Biochemist: The target is an ArsR family transcriptional regulator from Gammaproteobacteria: MTDISPSVDAVFGSRTAGQVMLFLEHYGEAHGRQIARAFDIPASMVHKQLKRLESGGLIVGRDVGRTRVFTWNPRSQTAKHLRLFLRAELDALPEDVIDRYFHERNRPRATGKPVEYVDGQKSTP

The starting antibody Fv is: VH: EVQLLESGPGLVKPSQTLSLTCTVSGGSINLGGYYWSWIRQHPGKGLEWIGYIAQGGTTNYNPSLKSRVAMSVDTSKNQFSLTLSSVTAADTAVYYCARARLQSRSLRIWGQGTLVTVSS VL: DIQMTQSPSSLSASVGDRVTIACRASQSDDEYFNWYQQKPGKAPKLLIYAAILLKSGVPSRFSGSGSGTDFTLTISSVRPEDFATYFCQQSYNGVWTFGQGTKVDIK

Predicted complex (target, then binder):
């Protein structure tokens, strides 16, 4: 497993926490299986970090079929400032690193439809 | 490195449909987190956003052009396309394709642009 | 209805001058507010995103500031390669809008 952002890993003390947050910022929303596949890590480790972030009010989840989809909490000032930090970290990565590690799978969906975040439309209120 | 290149006819007659294609190289159009965008610049003037298409096929168009605009993605050719119907001389412009990042709505990778002239 | 007004429309500067370009939006979201540089015959190039963040590889003499309805691009000490046209841009409520541009010329 390769560290993509050593600074993010150091700040949060967890590679998985950093991967979850950078992935979510890059795509705008995600479910745990996407993240687990993108970084080739156990889904349980990803779910642990998503649960932590949700419990802290930084992200909000909703169920779409059998899948829980997460997005940043628009009412959290902490999340707003964290997102600025994560954007700067993503901007510092080479484009080929972004495309290699932060990709969506090309396979058919296993459950529920993914929610696309489109400008001026949020996935859930 | 990711590169975008516009292609299509440089001259289109009034009332016809303008069709442009953007070819993506050095990266995949089938990536989420991006808006595959079209922008135009009229001669000697500023920039006008036409719209974008997201990886999943969802489109968002400039309201002033929405009735005449369509966009599509061809993942097998790594391309996305624009059509603009019922063109007039007012549609003469340099047309750019660009890739925007979702998180900032910033247009980070641009094609070189292609001039389309609408004239009889 | 979103209006994006840049001021001034053009300006002349000498190498070494401090240049300030303002952009006013009738409604805005600084999270999606960006600045671009365009040289003749070239595509625009991103300079600043999220109102204040410098794009990687852009010289530190460029900075962005502002929030709400008033935003500013500053070049602390103008270089010969900075003579170009500058555009602000935002996405608000699903509509992407550019300012009309500010041409920075050599004095």
């Amino acid at each position: 497993m390769t560290d993509i952002s050593p600074s993010v890993d150091a700040v949060f003390g967890s590679r998985t926490a950093g991967q979850v947050m950078l992935f979510l910022e890059h795509y705008g929303e995600a479910h745990g299986r996407q993240i687990a596949r993108a970084f080739d890590i156990p889904a349980s480790m990803v779910h642990k970090q998503l649960k932590r972030l949700e419990s802290g009010g930084l992200i909000v989840g909703r169920d779409v079929g059998r899948t829980r989809v997460f997005t940043w909490n628009p009412r959290s000032q902490t999340a707003k400032h964290l997102r600025l930090f994560l954007r700067a970290e993503l901007d510092a990565l080479p484009e080929d690193v972004i495309d290699r590690y932060f990709h969506e799978r090309n396979r058919p969906r296993a459950t529920g439809k993914p929610v696309e975040y489109v400008d001026g439309q949020k996935s859930t209120p | 490195e990711v590169q975008l290149l516009e292609s299509g006819p440089g001259l289109v007659k009034p009332s016809q449909t303008l069709s442009l294609t953007c070819t993506v190289s050095g990266g995949s159009i089938n990536l989420g987190g991006y808006y595959w965008s079209w922008i135009r610049q009229h001669p000697g003037k500023g920039l006008e956003w036409i719209g974008y298409i997201a990886q999943g096929g969802t489109t968002n168009y400039n309201p002033s052009l929405k009735s005449r605009v369509a966009m599509s993605v061809d993942t097998s050719k790594n391309q996305f396309s624009l059509t603009l119907s019922s063109v007039t001389a007012a549609d003469t412009a340099v047309y750019y394709c660009a890739r925007a990042r979702l998180q900032s709505r910033s247009l980070r990778i641009w094609g070189q642009g292609t001039l389309v002239t609408v004239s009889s | 209805d979103i209006q994006m007004t840049q001021s001034p429309s053009s300006l002349s500067a000498s190498v070494g001058d401090r240049v300030t370009i303002a952009c006013r939006a009738s409604q805005s979201d600084d999270e999606y507010f960006n600045w671009y540089q365009q040289k003749p015959g070239k595509a625009p190039k991103l300079l600043i995103y999220a109102a204040i963040l410098l794009k990687s590889g852009v010289p530190s003499r460029f900075s962005g500031s502002g929030s709400g309805t008033d935003f500013t691009l500053t070049i602390s000490s103008v270089r010969p390669e900075d003579f170009a046209t500058y555009f602000c841009q935002q996405s608000y409520n699903g509509v992407w809008t550019f300012g009309q541009g500010t041409k920075v010329d050599i004095k």

Structural biologist: All structures here, and the binding outcomes drawn from them, are computed rather than measured.

Biochemist: Take H:Y34->L, numbering each chain sequentially, with H: for heavy, L: for light and no prefix for the target. True or false: it weakens predicted binding.

Structural biologist: True. In CDR-H1, tyrosine rests against H26, while leucine hardly reaches it, and H:L102 loses Y27. The aromatic ring probably fills this space better.

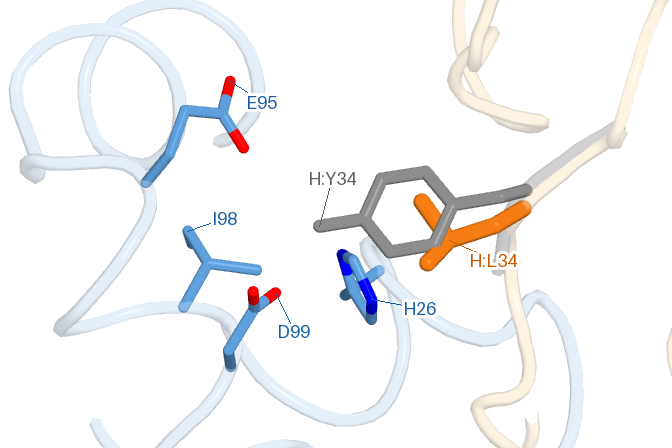
H:Y34->L near H26 and D99, with the old side chain gray, the new one orange and target residues blue. These views use one predicted model apiece and draw its polar contacts as dashes; some don't hold up in repeat predictions, and the text doesn't count them.

Biochemist: Would H:G56->A/H:L102->I/L:G94->N bind less well than the template, our best design so far?

Structural biologist: Yes, less well, as modelled. H:A56 in CDR-H2 loses a backbone hydrogen bond to E116, and H:I102 in CDR-H3 keeps Y117 but loses Y27. L:N94 gains packing against D119. No single swap can be blamed.

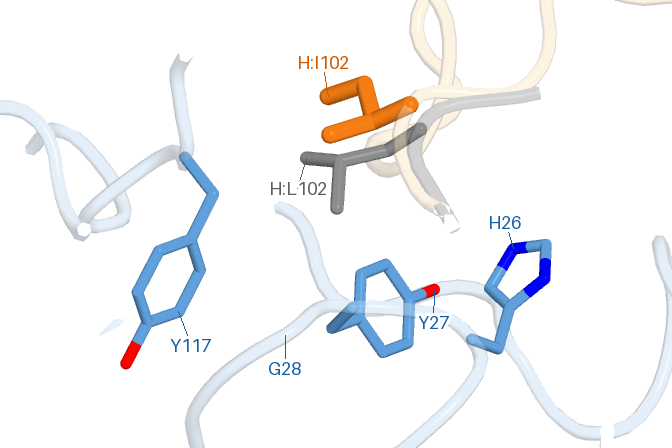
H:L102->I near Y27 and Y117.

Biochemist: Does H:G56->R/H:G57->V/L:Y32->D bind the target more tightly?

Structural biologist: Yes, predicted binding is tighter, and this becomes the template. None of the new residues makes a steady contact, and the bond from H:G56 to E116 goes. The binder repositions, with H:V2 meeting D96, H:Y34 meeting D99, and H:G32 pairing backbones with E104. The benefit seems indirect.

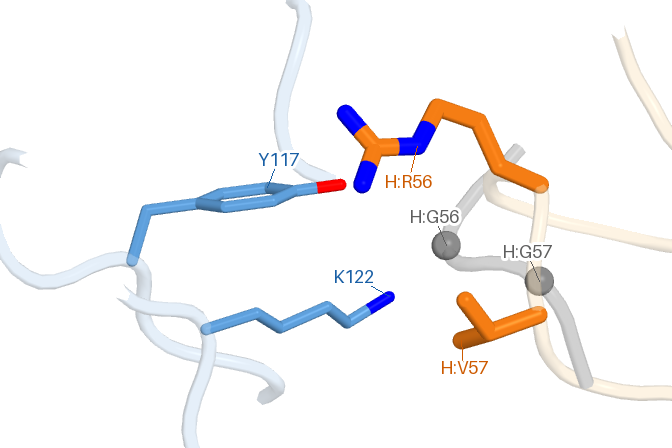
H:G56->R/H:G57->V near Y117 and K122, with the old binder laid onto the new pose.

Biochemist: True or false: H:G33->R makes a weaker binder.

Structural biologist: True, far weaker in the prediction. This CDR-H1 glycine only grazes H26 and Y27. Arginine lies against Y27 and Y117 and hydrogen-bonds to the Y27 backbone, but the pose moves, parting H:Q103 from G28 and H:R108 from E95. There may be little room for a side chain.

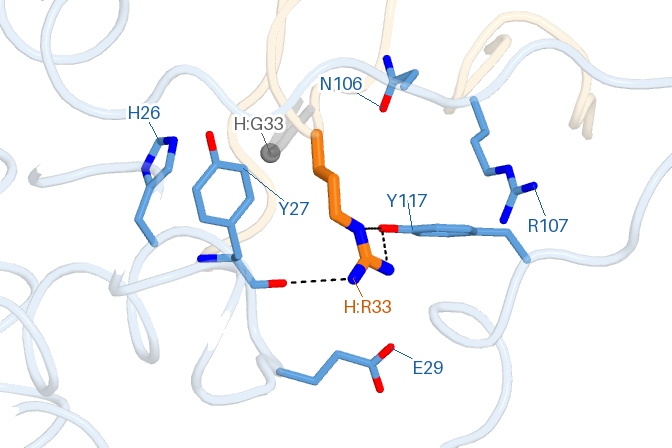
H:G33->R near H26, Y27 and Y117.

Biochemist: Would L:L54->V/L:S56->D bind less well than the template?

Structural biologist: Yes, it is predicted to bind much less well. Both CDR-L2 positions meet D91 as before, yet the binder shifts and loses heavy-chain contacts with D96, E104 and R105. Repulsion between L:D56 and D91 is plausible, though that swap isn't isolated.

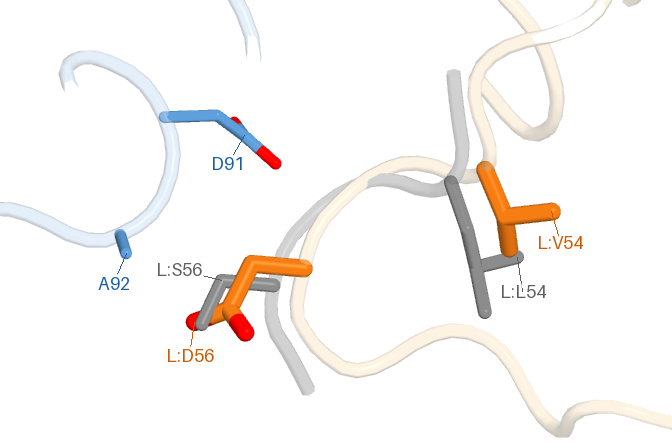
L:L54->V/L:S56->D near D91 and A92.

Biochemist: Does H:V57->W bind more tightly than the template?

Structural biologist: Yes, computed binding improves, and the swap is kept. Valine has no stable partner, whereas tryptophan packs against N106 and P108 and hydrogen-bonds to the N106 backbone. Its broad ring and NH donor seem suited to this loop. In the adjusted pose, the H:A54 and H:R56 backbones also bond to N106.

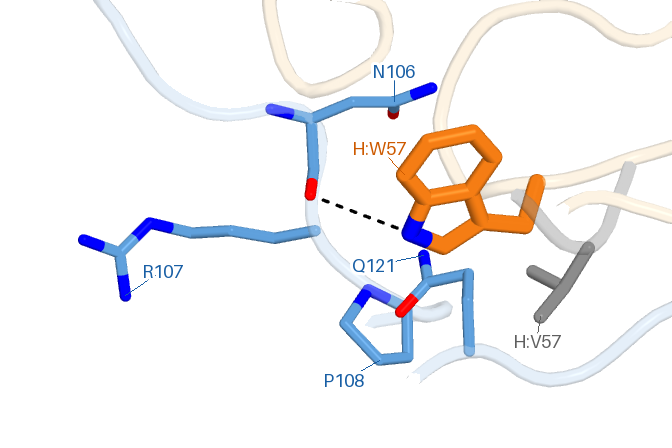
H:V57->W near N106 and P108, with the old binder laid onto the new pose.

Biochemist: True or false: H:R56->S/H:Q103->H weakens binding.

Structural biologist: False; predicted binding barely shifts, so the template stays. Serine keeps the backbone bond to N106 but gives up P108 and R109. In CDR-H3, histidine loses hydrogen bonds to R83 and R87 while packing against E25 and R87. A new contact between H:W57 and R107 may compensate.

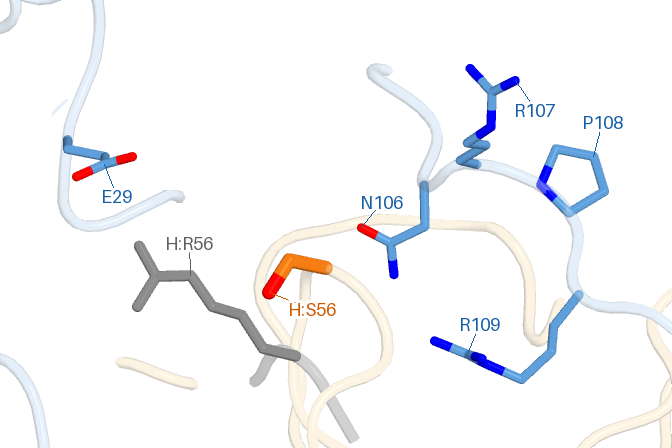
H:R56->S near N106, P108 and R109.

Biochemist: Would H:W57->G/H:R101->Y/H:Q103->L bind less well?

Structural biologist: Yes, far less well by prediction, with no reliable pose to inspect. The swaps remove the ring against P108, a salt bridge to E95 and a hydrogen-bonding partner for R83, any of which could matter.

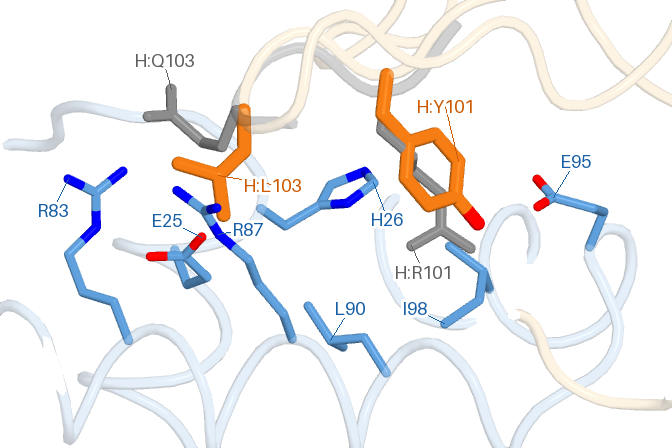
H:R101->Y/H:Q103->L near R83, R87 and E95, with the variant laid onto the template's pose.

Biochemist: Does H:W57->G alone bind more tightly than the template?

Structural biologist: No; modelled binding is far weaker. Glycine loses the hold on N106 and P108, and as the binder moves, CDR-H1 loses its backbone bonds to E104 and N106. That suggests the tryptophan anchors more than its own contacts.

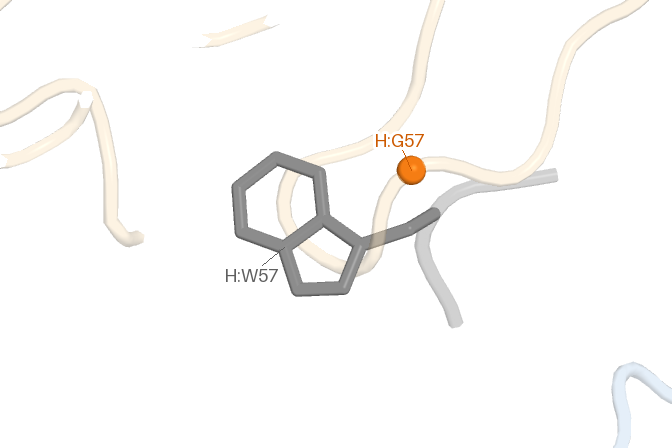
H:W57->G, with the old binder laid onto the new pose and no target residue close enough to draw.

Biochemist: True or false: H:Y34->E/H:Q103->N/L:L53->E makes a weaker binder.

Structural biologist: True, the predicted loss is large, and the pose is too uncertain to read. Glutamates replace a tyrosine bonded to acidic D99 and a leucine against hydrophobic L84, both plausible mismatches. The shorter asparagine might also fall short of R83.

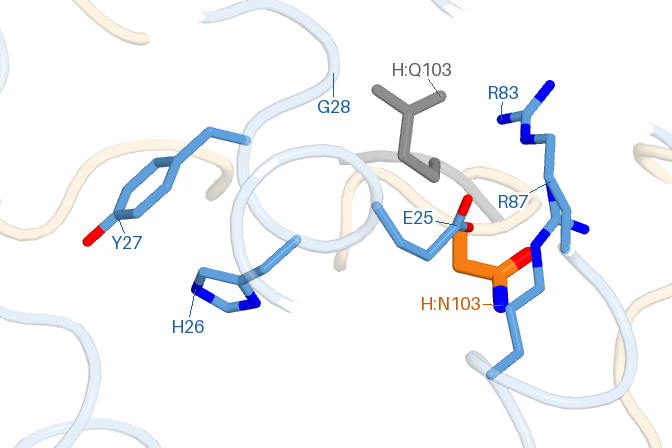
H:Q103->N near E25, R83 and R87, with the variant laid onto the template's pose.

Biochemist: Would H:R56->W/L:Y49->F bind less well than the template?

Structural biologist: No, it is expected to bind better, and both swaps carry forward. H:W56 keeps N106, P108 and R109 and adds E29, perhaps also relieving repulsion from R109. Framework L:F49 sits against R87 and D91 as tyrosine does, though L:K55 loses its salt bridge to D91. The swaps' contributions can't be separated.

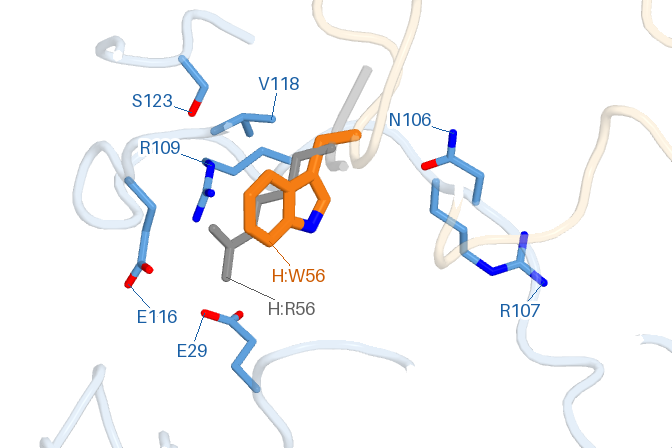
H:R56->W near E29, N106 and R109.

Biochemist: Does H:G33->A/H:Y35->V/L:F49->Y hold the target more tightly?

Structural biologist: No; predicted binding is much weaker. H:A33 only brushes H26, I98 and F102, H:V35 loses a faint contact with V118, and L:Y49 keeps the same partners. The pose changes and CDR-H1 loses its backbone bonds to E104 and N106, so I suspect the swaps in that loop.

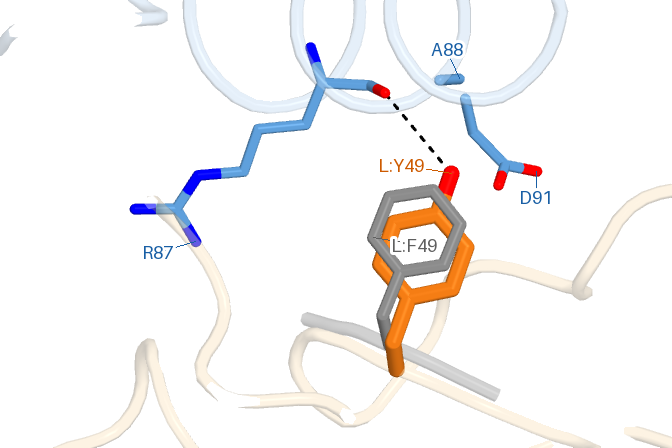
L:F49->Y near R87 and D91.

Biochemist: True or false: H:G27->Y/H:W57->Y/L:V95->Y weakens binding.

Structural biologist: True, as computed. H:Y57 retains tryptophan's contacts with N106, R107 and P108, H:Y27 skims D99 and F102, and L:Y95, like valine, finds no steady partner. Elsewhere, H:V2 loses D96, H:L31 loses D99, and H:Y34 loses its hydrogen bond to D99. The local contacts don't explain why.

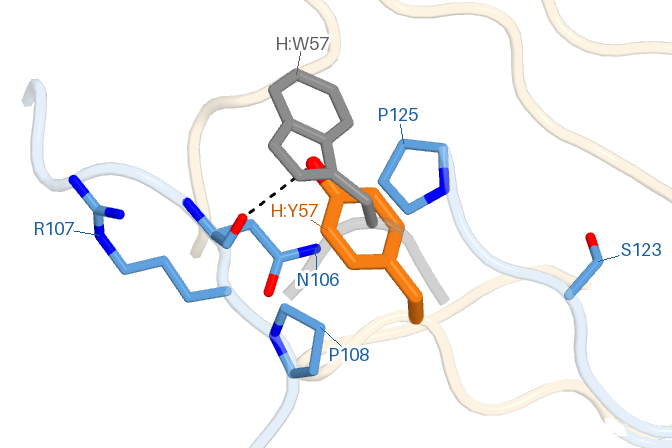
H:W57->Y near N106, R107 and P108.

Biochemist: Would L:S91->E bind less well?

Structural biologist: No, about as well in the prediction, and the template is unchanged. This CDR-L3 serine has no consistent contact in the current pose, and glutamate only just reaches G120 and Q121. The position seems peripheral enough to tolerate a charge.

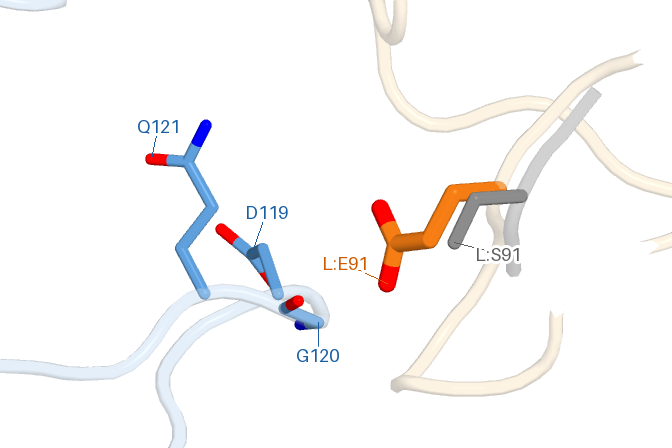
L:S91->E near D119, G120 and Q121.

Biochemist: Does H:R101->K bind more tightly than the template?

Structural biologist: No; modelled binding is weaker. Lysine keeps the charge in CDR-H3 but loses the salt bridge to E95, merely grazing H26 and L90. Contacts with D96 and D99 also slip. Arginine's longer reach and forked guanidinium group probably matter here.

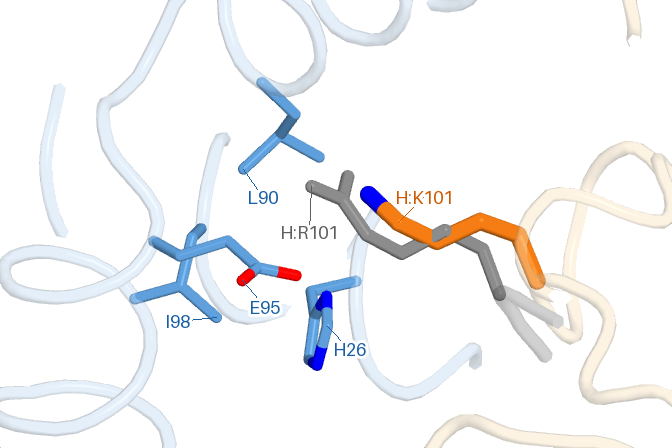
H:R101->K near H26, L90 and E95.

Biochemist: True or false: H:R99->E/H:R101->M/L:G94->T makes a weaker binder.

Structural biologist: True, predicted binding falls sharply, and no trustworthy pose emerges. In the template, both arginines pair with E95, and H:R99 also with D99, while L:G94 scarcely meets D119. Reversing one charge and removing another beside an acidic helix is the likely cause.

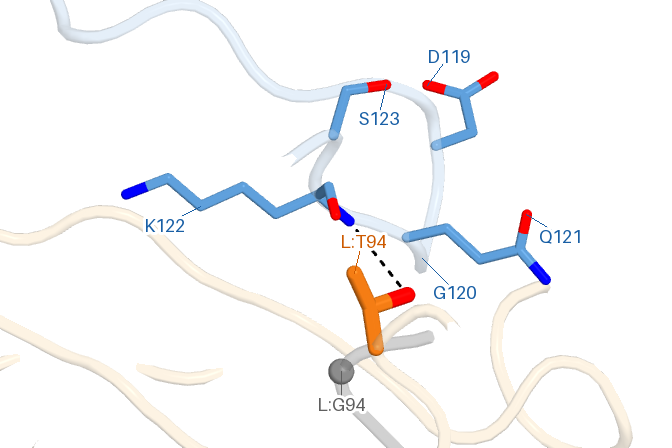
L:G94->T near D119 and G120, with the variant laid onto the template's pose.

Biochemist: Which design is best overall?

Structural biologist: The one carrying H:G56->W/H:G57->W/L:Y32->D/L:Y49->F. It is predicted to bind far better than the start, with a confidently modelled interface: VH: EVQLLESGPGLVKPSQTLSLTCTVSGGSINLGGYYWSWIRQHPGKGLEWIGYIAQWWTTNYNPSLKSRVAMSVDTSKNQFSLTLSSVTAADTAVYYCARARLQSRSLRIWGQGTLVTVSS VL: DIQMTQSPSSLSASVGDRVTIACRASQSDDEDFNWYQQKPGKAPKLLIFAAILLKSGVPSRFSGSGSGTDFTLTISSVRPEDFATYFCQQSYNGVWTFGQGTKVDIK

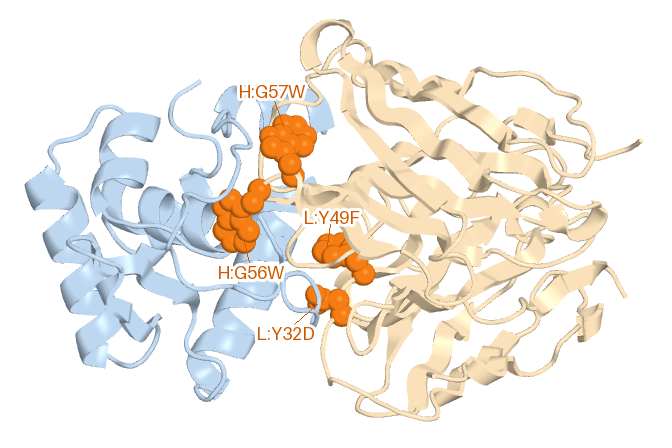
The final complex, with the target pale blue, the binder pale orange and side chains that differ from the start as orange spheres.

Biochemist: What does this target want from a binder?

Structural biologist: The predictions favor large aromatics against the loop from N106 to R109. H:W57 has the clearest support, while H:W56 arrives alongside another swap. They also favor arginines facing the acidic residues: H:R99 at E95 and D99, H:R101 at E95, and H:R108, never varied, at D91.

Around these, the best model has aromatic H:Y34 against H26 and D99, CDR-H1 backbone bonds to E104 and N106, and polar H:Q103 at R83 and R87. The light chain adds acidic L:D32 paired with R87, aromatic L:F49 against R87 and D91, and hydrophobic L:L53 on L84.

The predictions argue against bulk at H:G33, leucine at H:Y34, stripping the ring from H:W57, and even lysine at H:R101. Less certainly, since those swaps come in groups, they disfavor acidic side chains facing D91, E95 or D99.